Editing a minibinder against a sucrose transporter component

The target is the PTS system sucrose-specific IIC component from Erwiniaceae, possibly a single domain of it.

Target sequence: MEHQRLATAVLAALGGADNLATLRYCASRVRIRLHDSAQLDRQLIEQQPSVRALLEVTVAPQLTELQLVMGPGQARPLYQALVELVGKK

Starting binder: SERLYEEFQVHFARLGDDPAAAVRWLRRRGLRRKARLFRRLARRYGAGNYDEAFDRELAAILALNQ

Co-folded model of the target and the binder:
């Protein structure tokens, strides 16, 4: 499934499963918080054809959240694929 | 319309998913019909309930000619 290949590339660009502090989604966006933002490879994520934008949003003082803007209906499949990769069961 | 959808999502996210702020953003761009339709859409679903169906309807609103 194309979403699993996308999720693999995105996870690598985020610094791997150990670097993810939170993973959620809403509407059209996958929402991610990292332990170490220095491990983020922005260009790798922005080069993915299915990712329309990568945002850094200040959600609280000293807390920045990464948000991937997907096309309509595409945030949930990516989120689910990422959850599966992080879970490794 | 793909550019408008992307621009809207960027600003909606930065506005904290606040529908009133997003309506104002659309109005400032002269997109009064889209702003009116979006306001009705957001009221129907309610904050925190913006699911895949909401997103498809939003994309349709933003793709309107006019």
């Amino acid at each position: 499934m194309e979403h699993q290949r996308l999720a693999t590339a995105v996870l690598a660009a985020l610094g791997g499963a150990d670097n993810l502090a939170t993973l959620r989604y809403c509407a059209s966006r996958v929402r991610i918080r990292l332990h170490d933002s220095a491990q983020l490879d922005r260009q790798l994520i922005e080069q993915q054809p299915s990712v329309r934008a990568l945002l850094e949003v200040t959600v609280a003082p000293q807390l920045t959240e990464l948000q991937l803007v997907m096309g309509p209906g595409q945030a949930r499949p990516l989120y689910q694929a990422l959850v599966e990769l992080v879970g490794k069961k | 319309s793909e550019r408008l959808y992307e621009e809207f999502q960027v600003h909606f996210a930065r506005l904290g998913d606040d529908p009133a702020a997003a309506v104002r953003w659309l109005r400032r761009r002269g997109l009064r019909r889209k702003a009116r339709l979006f306001r009705r859409l957001a009221r129907r679903y309610g904050a925190g309930n913006y699911d895949e169906a909401f997103d498809r309807e939003l994309a349709a609103i933003l793709a309107l000619n006019q």

Every structure and binding outcome here is a computed prediction, and none has been measured.

Q: Val10 sits in helix 1 of the starting binder, which has no reliably modelled position on the target. How would you characterise the binding outcome of V10I?

A: Greatly improved binding is predicted, and this variant becomes the running best. The binder now docks convincingly, with Ile10 against the target's Ala53 and Leu55. The extra methyl group probably helps it cover this hydrophobic patch of strand.

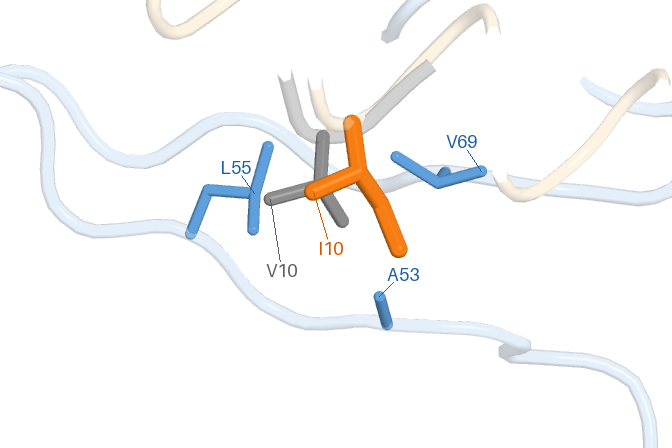
V10I beside target Ala53, Leu55 and Val69, with the old side chain gray, the new one orange and target residues blue. Here and below, any dashes link polar atoms that lie close in one sampled model; the text follows the consensus of the predictions, so the two can differ.

Q: The binder's Asp17, in a loop, forms salt bridges with the target's Arg29 and Arg31. Assuming the D17T variant were built, would it beat the running best?

A: Probably not; it is predicted to fall far short. No dependable docking remains. Threonine is neutral, so it likely leaves the arginines without the short acidic partner that suits them.

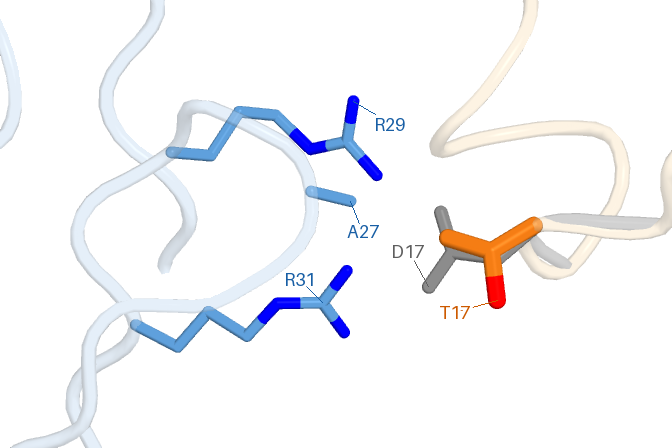
D17T laid onto the earlier design's pose, near target Ala27, Arg29 and Arg31.

Q: Asp55, in the binder's helix 4, rests against the target's Ser28 and hydrogen-bonds to it and to the backbone of Gly73. What is the expected binding outcome of D55E?

A: Probably much diminished binding. The binder's placement becomes uncertain. Glutamate keeps the charge but adds a methylene, which may carry the carboxylate past its hydrogen-bond partners.

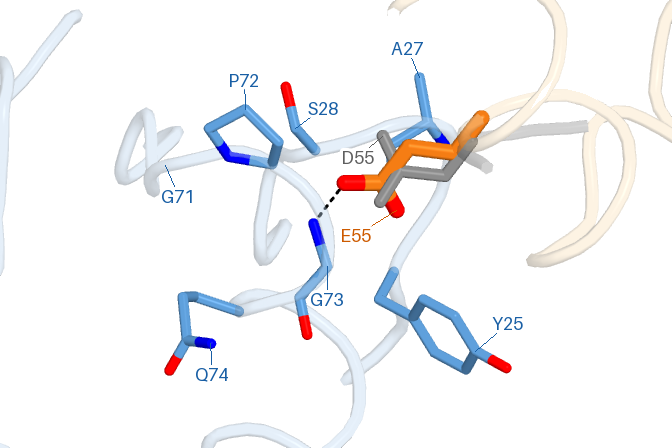
D55E with the target residues around Ser28 and Gly73.

Q: In binder helix 1, Glu2 forms a salt bridge with the target's Arg52 and touches Pro72, while Arg14 just grazes the target's Leu55. Does E2P+R14L compromise binding relative to the running best?

A: Yes, it is predicted to compromise it severely, and no clear binding arrangement emerges. Proline could alter the start of the helix, or leucine could disturb the interface's edge, but the two effects cannot be separated.

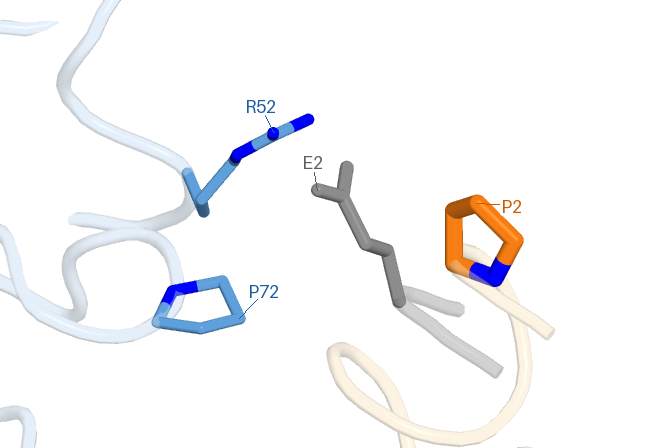
The E2P edit near target Arg52 and Pro72.

Q: Ala13, in binder helix 1, lies against the target's Arg29. Does A13D render the binder less effective at binding the target?

A: Yes, far less effective in the prediction, which no longer settles on a complex. An acid beside an arginine looks attractive, but this spot may have room only for a small, nonpolar group. Aspartate also favors helices less than alanine does.

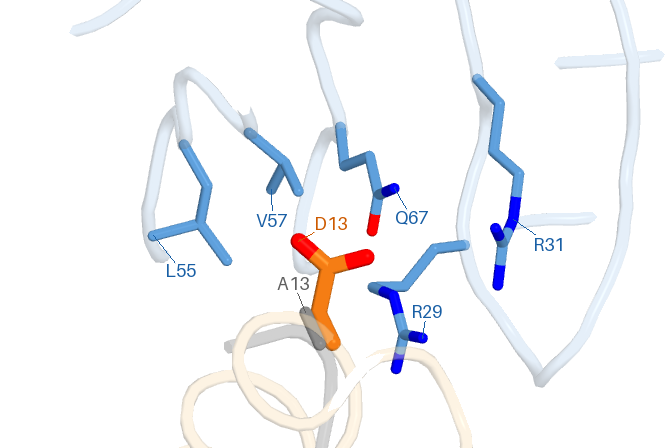
A13D laid onto the earlier design's pose, with target Arg29, Arg31, Leu55, Val57 and Gln67.

Q: In binder helix 1, Tyr5 covers the target's Gly71 and Pro72, and Glu6 leans on Arg52 and forms a salt bridge with it. Does Y5N+E6Y strengthen the binder's hold on the target?

A: No, predicted binding gets much weaker, and the docking becomes unreliable. The variant removes a ring from the target's loop and adds one where it may not fit. Either edit, or both, could be responsible.

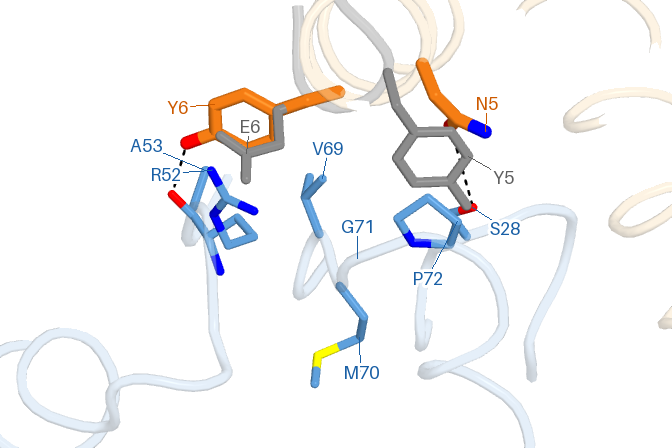
Y5N+E6Y with target residues including Arg52, Val69, Gly71 and Pro72.

Q: The binder's Asp55 hydrogen-bonds to the target's Ser28 and Gly73 backbone. How would you characterise the binding outcome of D55S?

A: Heavily impaired binding is predicted, with no trustworthy placement. Serine can hydrogen-bond, but it is shorter and uncharged. Taken with the glutamate result, this suggests the site needs both the reach and the carboxylate of aspartate.

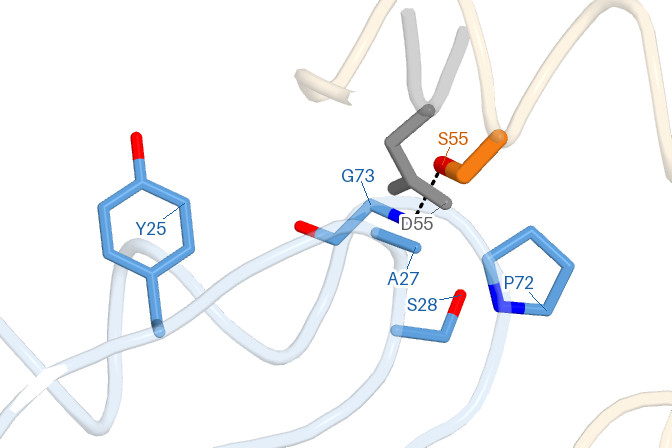
D55S near target Tyr25, Ala27, Ser28, Pro72 and Gly73.

Q: The binder's Glu6 lies along the target's Arg52 and pairs with its charge. Assuming the E6F variant were built, would it beat the running best?

A: Probably not; it is expected to fall far short. Phe6 has no salt bridge but touches the target's Arg52, Val69, Met70 and Gly71, and binder Asp55 gains contact with target Ala27. Meanwhile the binder's Glu2, Tyr5 and Gln9 lose contact with the target's Pro72, Gly71 and Val69, respectively. The ring seems to wedge in at its neighbors' expense, so a well-surrounded side chain need not make a better interface.

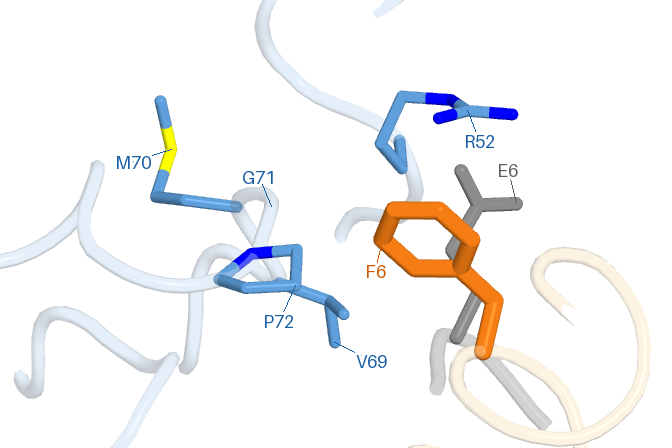
E6F among target Arg52, Val69, Met70, Gly71 and Pro72.

Q: The binder's Glu6, partner to the target's Arg52, lies within helix 1. What is the expected binding outcome of E6P?

A: Probably sharply diminished binding. The binder is left without a definite position. Proline lacks the backbone hydrogen needed at this point in a helix, so it likely distorts the segment carrying much of the interface.

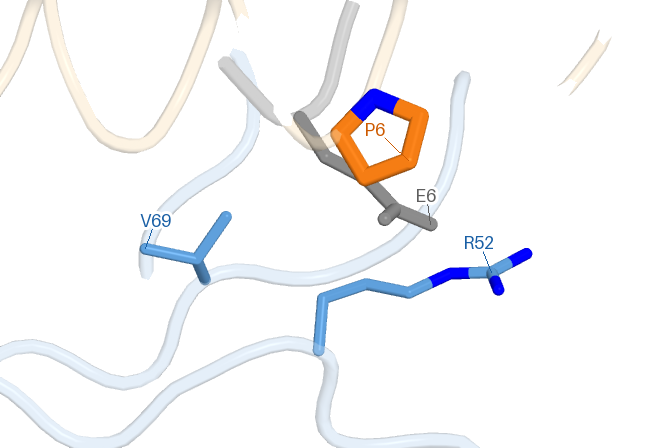
E6P beside target Arg52 and Val69.

Q: Glu52, in binder helix 4, sits against the target's helical Arg76 and forms a salt bridge with it. Does E52K compromise binding relative to the running best?

A: Yes, the prediction has it badly compromised, with no convincing complex. Reversing the charge puts lysine opposite arginine, plausibly turning attraction into repulsion.

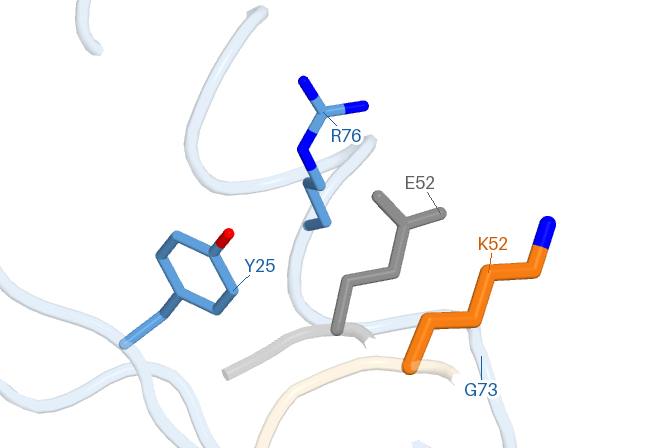
E52K near target Tyr25, Gly73 and Arg76.

Q: The binder's Glu2 pairs with the target's Arg52 and rests on Pro72. Does E2I render the binder less effective at binding the target?

A: No, it is predicted to be more effective, and it becomes the running best, keeping Ile10. Ile2 gives up the salt bridge and only brushes the target's Pro72, so the contacts do not explain the gain. They do suggest that this ion pair at the helix tip is dispensable.

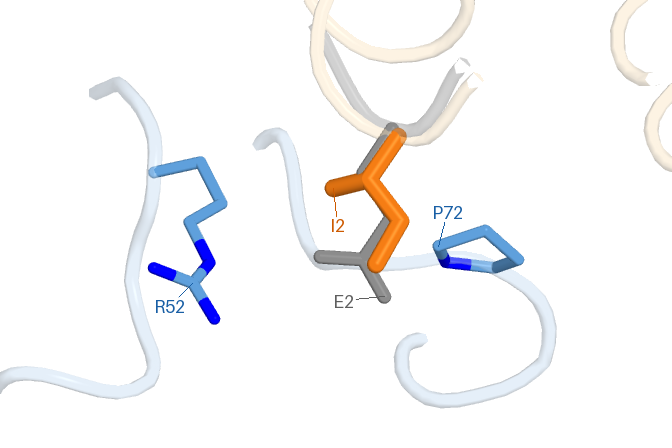
E2I beside target Arg52 and Pro72.

Q: The binder's Asp17 still bridges the target's Arg29 and Arg31. Does D17E strengthen the binder's hold on the target?

A: No, modelled binding gets far weaker, and the binder no longer docks dependably. Charge alone is apparently not enough. The longer side chain may misplace the carboxylate, or the binder's loop may rely on aspartate for its shape.

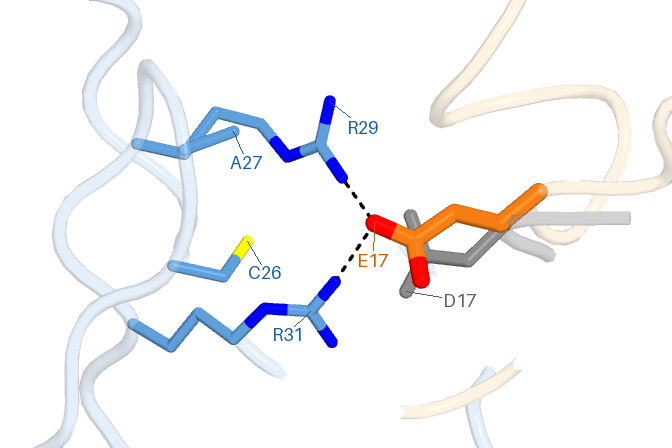
D17E near target Cys26, Ala27, Arg29 and Arg31.

Q: With the binder's Asp17 engaging the target's Arg29 and Arg31, how would you characterise the binding outcome of D17L?

A: Severely impaired binding is predicted, and the arrangement of the complex is in doubt. Leucine branches like aspartate but offers the arginines neither charge nor hydrogen bonds. All the replacements so far point to a need for a short acid here.

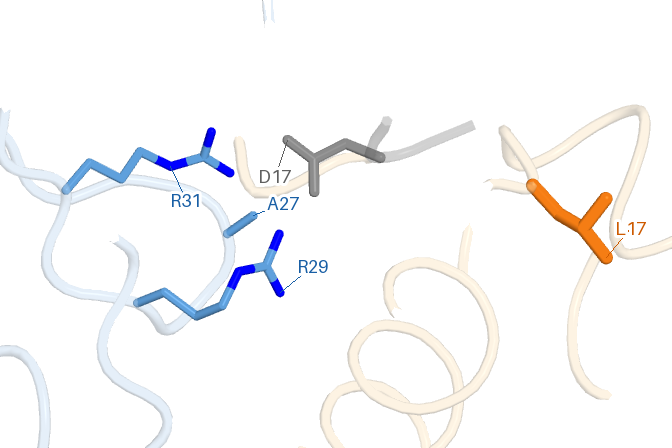
D17L laid onto the earlier design's pose, near target Ala27, Arg29 and Arg31.

Q: Gln9, in binder helix 1, hydrogen-bonds to the target's Ser28 and Arg29 and lies against Val69. Assuming the Q9N variant were built, would it beat the running best?

A: Probably not; it is predicted to fall far behind, without a secure placement. Asparagine keeps the amide but is a methylene shorter, so it likely cannot reach the same polar partners while covering the target's Val69.

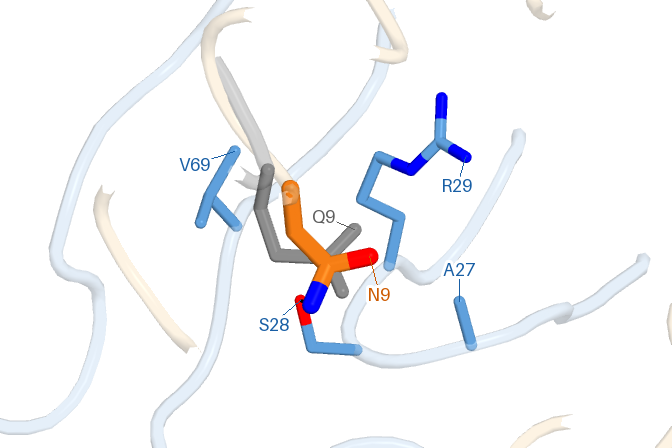
Q9N with target Ala27, Ser28, Arg29 and Val69.

Q: The binder's Tyr5 lies over Gly71 and Pro72 in a target loop. What is the expected binding outcome of Y5R?

A: Probably greatly diminished binding. No well-defined complex results. Glycine and proline offer a surface that suits an aromatic ring, which flexible arginine likely covers poorly. Its positive charge may also be unwelcome on this arginine-rich face.

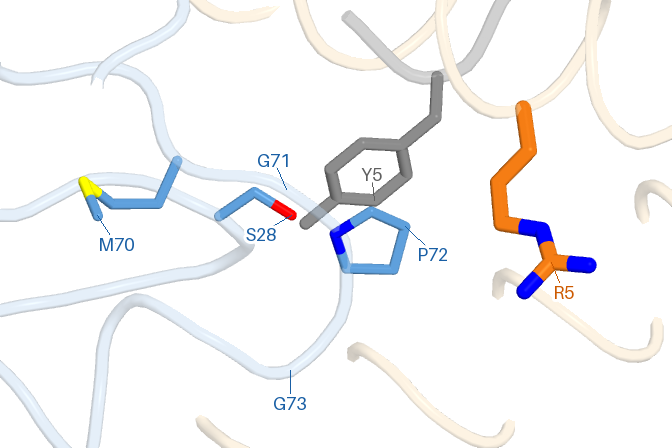
Y5R near target Ser28, Met70, Gly71, Pro72 and Gly73.

Q: The binder's Ile2 makes glancing contact with the target's Pro72, while Glu6 lies against Arg52 and forms a salt bridge with it. Does I2S+E6V compromise binding relative to the running best?

A: No, it is a predicted improvement and becomes the running best. Ser2 sits against the target's Pro72, and Val6 stays against Arg52 without the salt bridge. Serine suits the start of a helix, and compact valine may avoid the crowding suspected with phenylalanine, but neither edit can be credited alone.

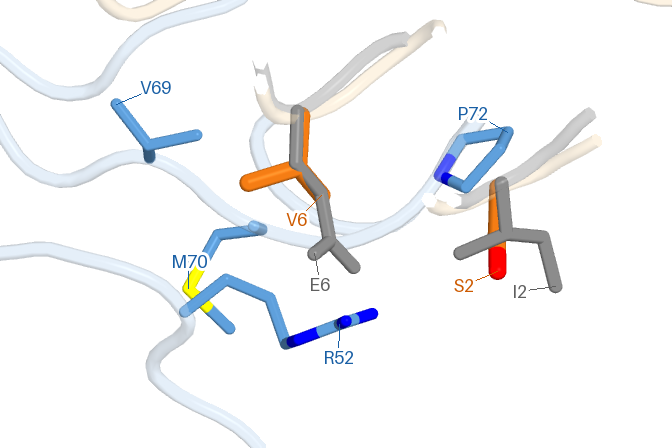
I2S+E6V with target Arg52, Val69, Met70 and Pro72.

This last variant is the best overall. It carries E2S+E6V+V10I relative to the start, is predicted to bind far better, and has a confidently modelled interface.

Final binder: SSRLYVEFQIHFARLGDDPAAAVRWLRRRGLRRKARLFRRLARRYGAGNYDEAFDRELAAILALNQ

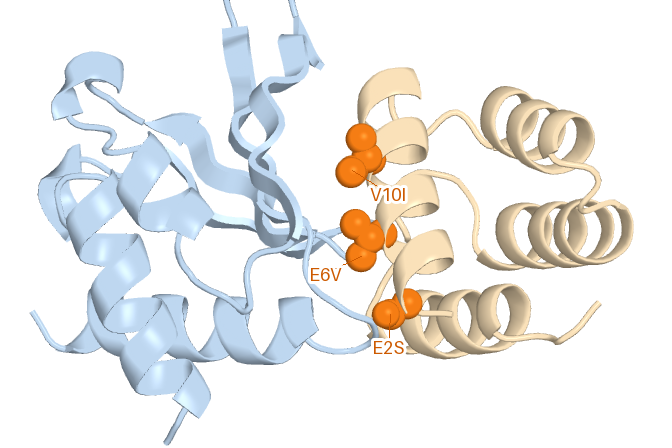
The final complex, with the target pale blue, the binder pale orange and side chains that differ from the start as orange spheres.

The predictions favor a binder whose helix 1 lays mostly uncharged side chains across the target's strands and loops. Binder position 10 wants isoleucine against target Ala53 and Leu55, and position 5 favors an aromatic ring over Gly71 and Pro72. Position 9 prefers glutamine, long enough to reach the target's Ser28 and Arg29, and position 13 does better with alanine than aspartate against Arg29. Compact, neutral residues serve at binder positions 2 and 6, where salt bridges to the target's Arg52 appear unnecessary.

Elsewhere the predictions favor precisely placed acids on the binder: Asp17 for target Arg29 and Arg31, Glu52 for Arg76, and Asp55 for Ser28 and the Gly73 backbone. The binder's Tyr50, in a loop, also rests on the target's Ala27 and makes a backbone-to-backbone hydrogen bond with it, though no variant tests its importance. The changes to avoid in the binder are lengthening or neutralising either aspartate, shortening Gln9, putting a positive charge at position 5 or 52, and placing a bulky ring or proline at position 6.